# Designing a minibinder against the S1 domain of polyribonucleotide nucleotidyltransferase

How can a helical binder cover exposed hydrophobic side chains without stranding the charged groups around them? The S1 motif domain of *Bordetella petrii* polyribonucleotide nucleotidyltransferase posed this problem with a surface of strands and loops, where phenylalanine, leucine and isoleucine lay among arginines and acidic residues. All structures and binding outcomes here were computed, not measured.

Target sequence: GQVYDGSVLRLLDFGAIVQVLPGRDGLLHISEIANYRIANINDVLKVGQQVRVKVIEADDKGRLRLSVK

Starting binder, 79 residues: NPNEGDRSPAAVERRFRRVARVVRRRVRRDVAKGPFTHAAFLRVIALIRRRLPPSDARRFRVRFEWLIIEVAEEARAAR

In silico complex, binder last:
Amino acid sequence: GQVYDGSVLRLLDFGAIVQVLPGRDGLLHISEIANYRIANINDVLKVGQQVRVKVIEADDKGRLRLSVK
Amino acid sequence: NPNEGDRSPAAVERRFRRVARVVRRRVRRDVAKGPFTHAAFLRVIALIRRRLPPSDARRFRVRFEWLIIEVAEEARAAR
């Protein structure tokens, strides 16, 4: 996977939706953020935050699975 | 059934669609009860893994993750 500076669009209980390019979003799953238990995603990410992410998988529609690791 | 044990793309896609129907039903049911939590997400992932060979579950991981997101958001908006 290629690395992008993505922008957090939305927070979910299990991760964040991050835009890596216009019209191209990925899921940053909570397990891909840290090696420790995160009690609340809002403690580690905010909507609008820039995050450096790696694309680790894609589906047939180009939807992405991301990691900060 | 030609899609049982068959590794052709069409047969694999049919297995995906069959499991996808179960996933949609389960996610909608969970959202009707309250917020769609990380624990609920993990239980749906486990449901998928029980119904598919590991290779299929891995192949469709992103598709199922996004299906869960989309169905949960759709169901919440309909409440």

Each candidate was made from the best design so far and compared with it. Mutations always refer to the binder, and target residues are marked as such.

## 1. Phe36Ile + Phe41Gly + Glu65Asp + Glu70Ser

Once these mutations were introduced, predicted binding became neither tighter nor weaker, and the starting design stayed. Gly41 only grazed target Phe14 and His29, which Phe41 had covered. Ser70 gave up a salt bridge to target Arg63, while Asp65 kept one to target Arg65. The binder also shifted, bringing its Val27 against target Phe14, so new contacts may have offset the losses.

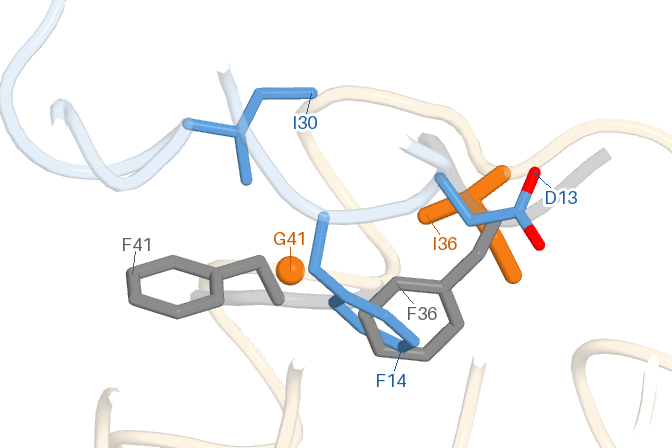
Phe36Ile and Phe41Gly near target Asp13, Phe14 and Ile30, with the old binder laid onto the new pose; old side chains are gray, new ones orange and target residues blue. In every panel, a dashed line is a polar contact in that particular model; the discussion ignores those that don't recur across predictions.

## 2. Ile69Leu

With Ile69Leu, predicted binding worsened. Ile69, on helix 3, had rested against target Leu12, Phe14 and Leu27, and its replacement left no reliable binding pose. Leucine is similarly hydrophobic but branches farther from the backbone, which suggests that this patch was sensitive to shape.

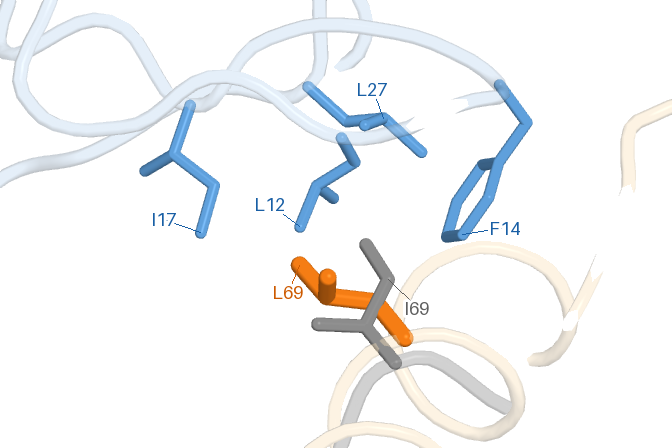
Ile69Leu beside target Leu12, Phe14, Ile17 and Leu27.

## 3. Trp66Thr

The model said Trp66Thr weakened the interface. Trp66 had spread across target Ile17, Asp25, Gly26, Leu27 and Arg63 and hydrogen-bonded to the backbone of target Leu64. Threonine probably could neither cover that area nor reach that backbone, and the binder's placement became uncertain.

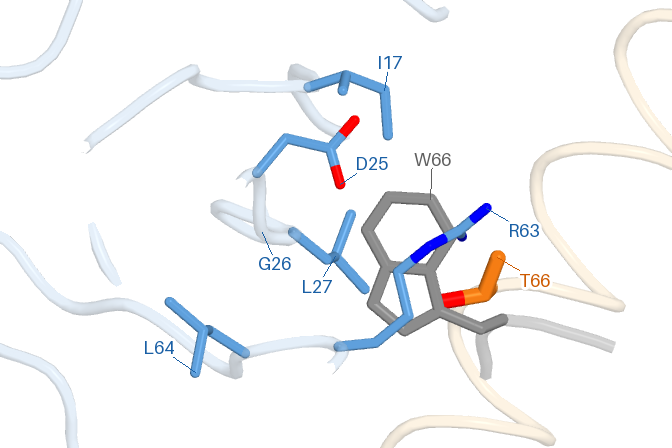
Trp66Thr with target Ile17, Asp25, Gly26, Leu27, Arg63 and Leu64.

## 4. Phe36Tyr + Thr37Ile + Arg61Gln + Arg63Lys

These mutations together produced a weaker predicted binder, with no dependable pose. Binder Arg61 had formed a salt bridge with target Glu57, and binder Arg63 with target Asp60. Glutamine removes the charge, while lysine keeps it in a different geometry. The loop near target Asp13 and Phe14 changed too, so the cause could not be isolated.

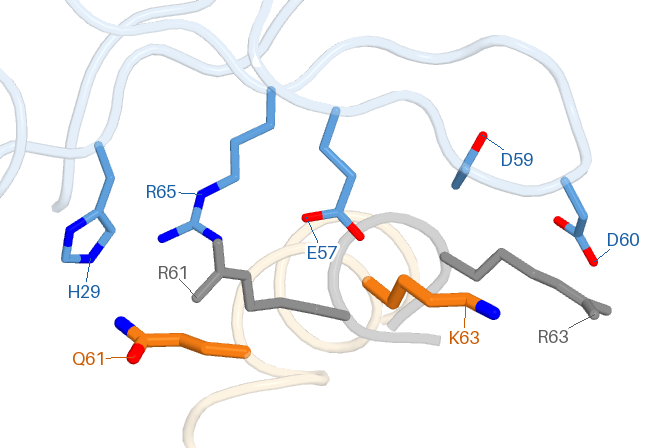
Arg63Lys and Arg61Gln with target His29, Glu57, Asp59, Asp60 and Arg65.

## 5. Val62Ala

For Val62Ala, computed binding declined. Val62, on helix 3, had nestled against target Glu57, Ala58 and Asp59. Even charged residues offer nonpolar carbon atoms to lie against, and alanine may have been too short to reach them. The complex could no longer be modelled with confidence.

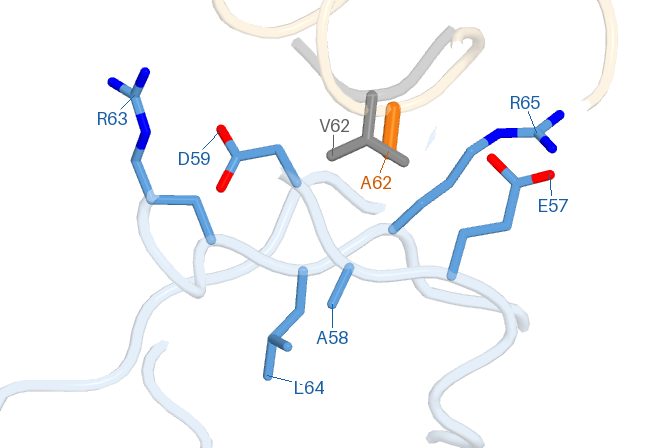
Val62Ala among target Glu57, Ala58, Asp59, Arg63, Leu64 and Arg65.

## 6. Phe36Trp + Phe41Trp + Glu70Met + Glu73Gln

The model indicated that this combination loosened the interface, leaving the pose unresolved. Both phenylalanines had touched target Phe14, where larger rings may have caused crowding. Glu70 and Glu73 also lost the charges that had paired with target Arg63 and Arg10, respectively. Either kind of change could have contributed.

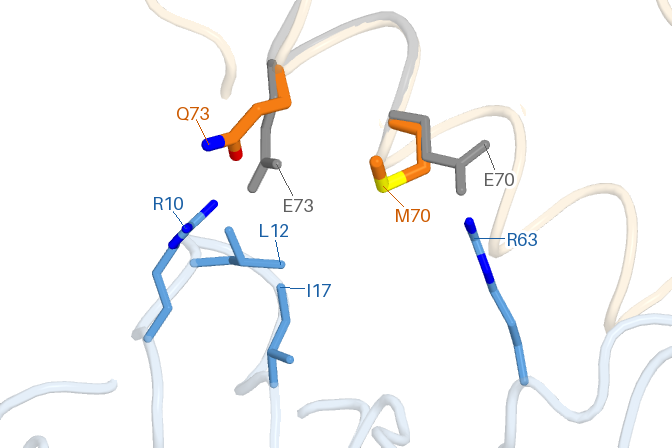
Glu73Gln and Glu70Met, laid onto the earlier design's pose, with target Arg10, Leu12, Ile17 and Arg63.

## 7. Arg58Tyr

Once Arg58Tyr was introduced, the binder was predicted to bind more weakly, and no convincing pose emerged. Arg58 had only brushed target Glu57, so the contacts did not readily explain the loss.

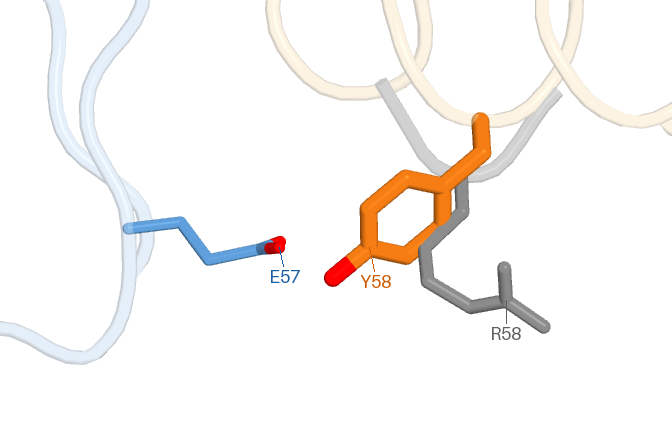
Arg58Tyr near target Glu57.

## 8. Arg63Glu + Glu65Trp + Glu70Asp + Glu73Lys

With this set, predicted binding worsened and the pose became doubtful. All four binder positions had formed salt bridges. The mutations reversed the charges that had faced target Asp60 and Arg10, removed the partner of target Arg65 and shortened that of target Arg63. Repulsion was a plausible cause, though no mutation could be singled out.

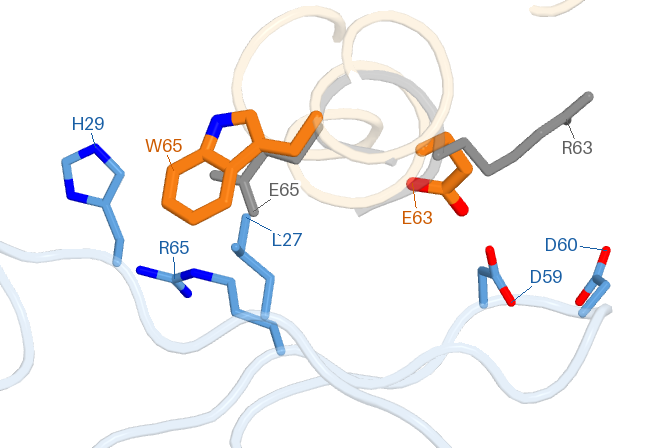
Glu65Trp and Arg63Glu with target Leu27, His29, Asp59, Asp60 and Arg65.

## 9. His38Asn

The model said His38Asn greatly strengthened the interface, and this candidate became the best design so far. Like the histidine before it on helix 2, Asn38 touched target Phe14 and made a backbone hydrogen bond to target Asp13. It gave up contact with target Ile30 but gained a hydrogen bond to target His29. The compact amide, both a donor and an acceptor, probably suited this polar edge better than the ring had.

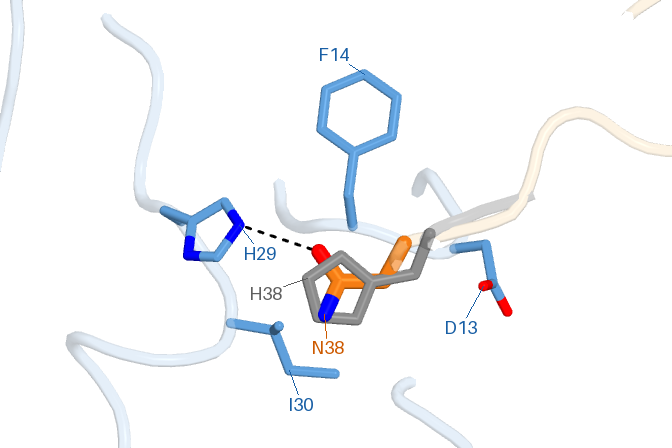
His38Asn with target Asp13, Phe14, His29 and Ile30.

## 10. Asp30Glu + Phe41Arg + Val62Ile + Trp66Tyr

These mutations made a much weaker predicted binder that could not be placed reliably. Arg41 put a charge where a ring had met target Phe14 and His29, and Ile62 added bulk where valine had fitted beside target Ala58. Tyr66 stayed aromatic but lacked the indole NH that presumably bonded to target Leu64. Their separate effects remained unknown.

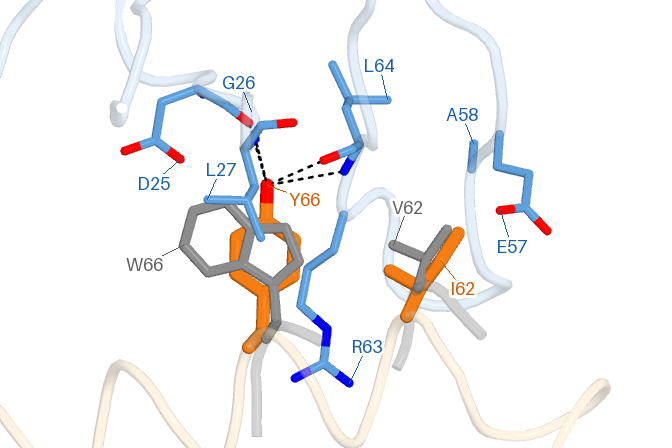
Trp66Tyr and Val62Ile with target Asp25, Gly26, Leu27, Glu57, Ala58, Arg63 and Leu64.

## 11. Thr37Val + Phe41Leu + Glu65Leu + Ile69Gln

Here computed binding fell sharply, with no trustworthy pose. Leu65 could not keep the salt bridge to target Arg65, Gln69 put a polar group in place of the isoleucine against target Phe14 and Leu27, and Leu41 removed an aromatic contact. Several mismatches may have added up.

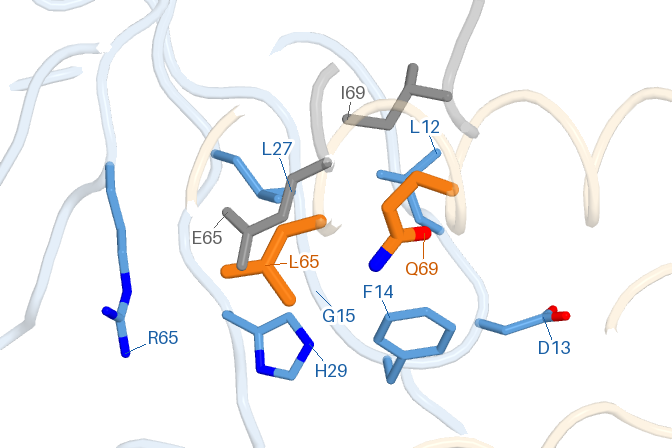
Ile69Gln and Glu65Leu with target Leu12, Asp13, Phe14, Gly15, Leu27, His29 and Arg65.

## 12. Phe60His

According to the model, Phe60His strengthened the interface, and it was carried forward alongside Asn38. Neither side chain at this helix 3 position made lasting contact with the target, so the contacts offered no explanation.

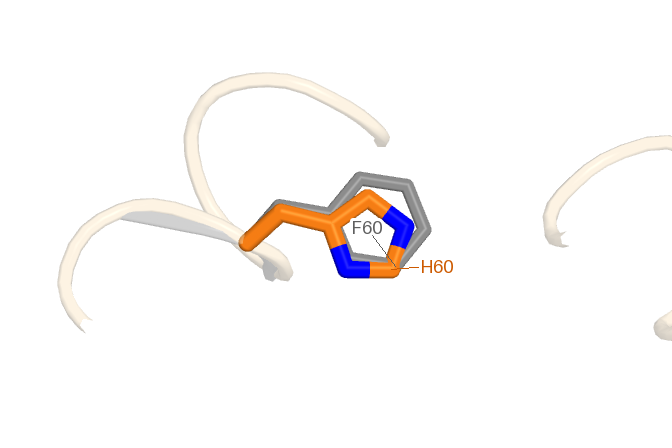
Phe60His, with no target residue close enough to be drawn.

## 13. Val22Ala + Lys33Arg + Phe36Met + Arg76Ala

Once these mutations were added, predicted binding tightened, and all were kept. Met36 preserved the contact that Phe36 had made with target Phe14, while binder positions 22 and 33 stayed clear of the interface. Ala76 removed a positive charge near target Arg10. Relief of that repulsion may have helped, but it was not tested alone.

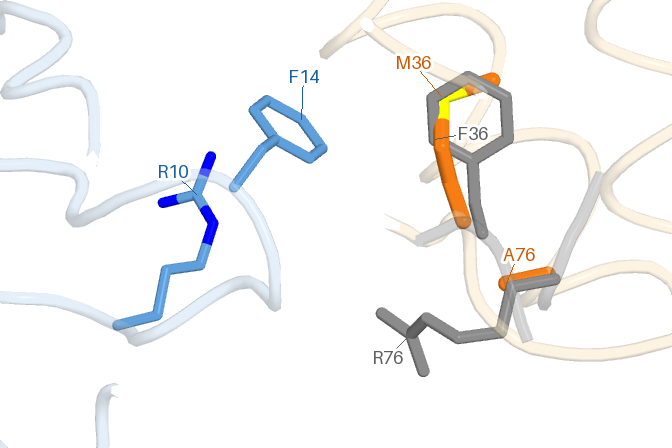
Phe36Met and Arg76Ala with target Arg10 and Phe14.

## 14. Glu70Lys

With Glu70Lys, predicted binding held, and the best design so far stayed unchanged. The salt bridge to target Arg63 disappeared, while binder Val62 gained contact with that arginine and binder Trp66 with target Leu27. As the serine in candidate 1 had hinted, this bridge seemed dispensable.

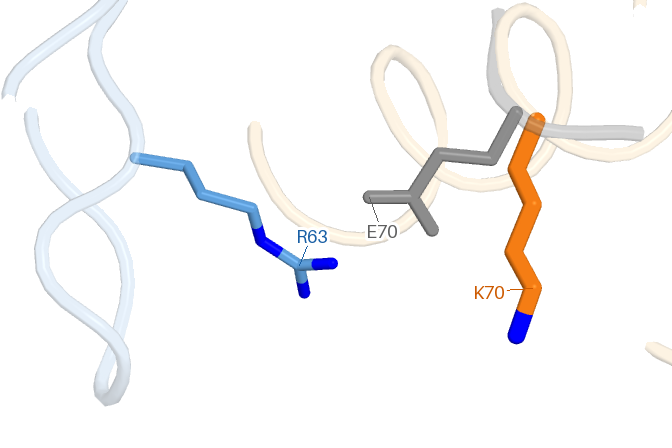
Glu70Lys near target Arg63.

## 15. Phe41Met

The model said Phe41Met severely weakened the interface, leaving no credible pose. A flexible chain may have been a poor substitute for a flat ring against target Phe14 and His29. Glycine had been tolerated here in candidate 1, but in an earlier design, with other mutations and a shifted pose, so the preference may belong to this binding arrangement.

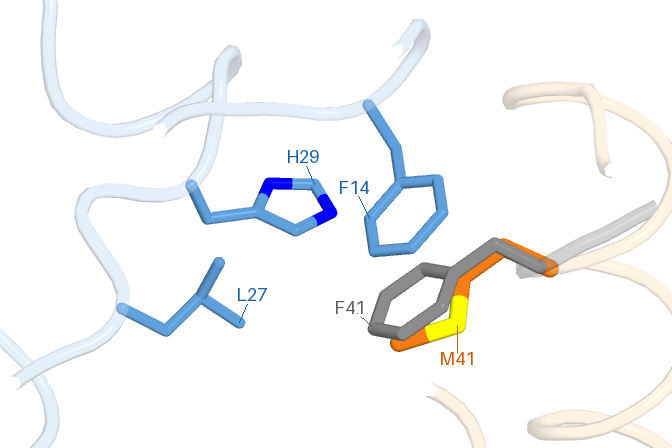
Phe41Met with target Phe14, Leu27 and His29.

## 16. Pro2Glu + Asn38Phe + Trp66Tyr + Ile69Phe

This combination gave a far weaker predicted binder whose position was uncertain. Phe38 could not reproduce the hydrogen bond to target His29, Tyr66 again replaced the indole, and Phe69 may have crowded target Phe14, Ile17 and Leu27. Pro2 had made no regular target contact. The loss could not be assigned to any one mutation.

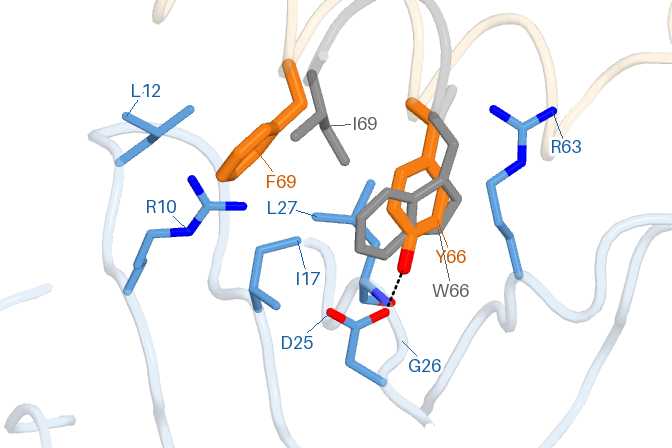
Trp66Tyr and Ile69Phe with target Arg10, Leu12, Ile17, Asp25, Gly26, Leu27 and Arg63.

## The resulting design

Candidate 13 was the best overall, carrying Val22Ala + Lys33Arg + Phe36Met + His38Asn + Phe60His + Arg76Ala. Its interface was modelled with confidence, and its predicted binding was far better than at the start.

Final sequence: NPNEGDRSPAAVERRFRRVARAVRRRVRRDVARGPMTNAAFLRVIALIRRRLPPSDARRHRVRFEWLIIEVAEEAAAAR

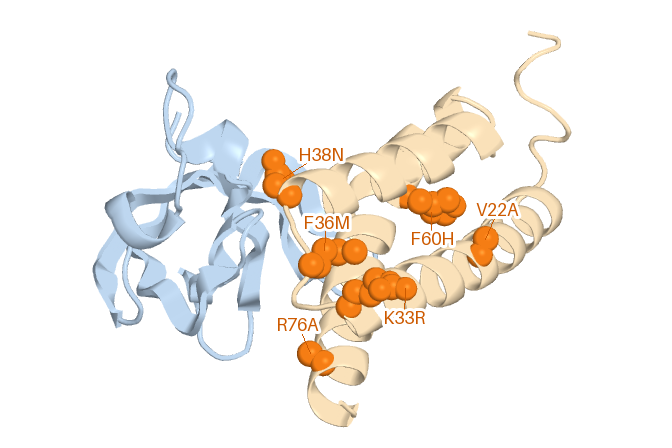
The final complex, with the target pale blue, the binder pale orange and side chains that differ from the start as orange spheres.

## What this target wants from a binder

The predictions favored closely fitted nonpolar side chains on helix 3: valine at binder position 62 against target Glu57 to Asp59, tryptophan at 66 across the strands and bonded to the target Leu64 backbone, and isoleucine at 69 against target Phe14, Ile17 and Leu27. On helix 2, they favored a small amide at 38 to hydrogen-bond with target His29, and phenylalanine at 41 against target Phe14 and His29. Binder position 36 accepted phenylalanine or methionine.

Around this core, binder Arg61, Glu65 and Glu73 paired with target Glu57, Arg65 and Arg10, although none was tested alone, and the charge at binder position 70 mattered little. The predictions argued against shrinking binder residues 62 or 66, placing tyrosine at 58 and, more tentatively, putting positive charge beside target Arg10. They also discouraged seemingly mild hydrophobic swaps at binder positions 41 and 69, where shape appeared to count as much as hydrophobicity.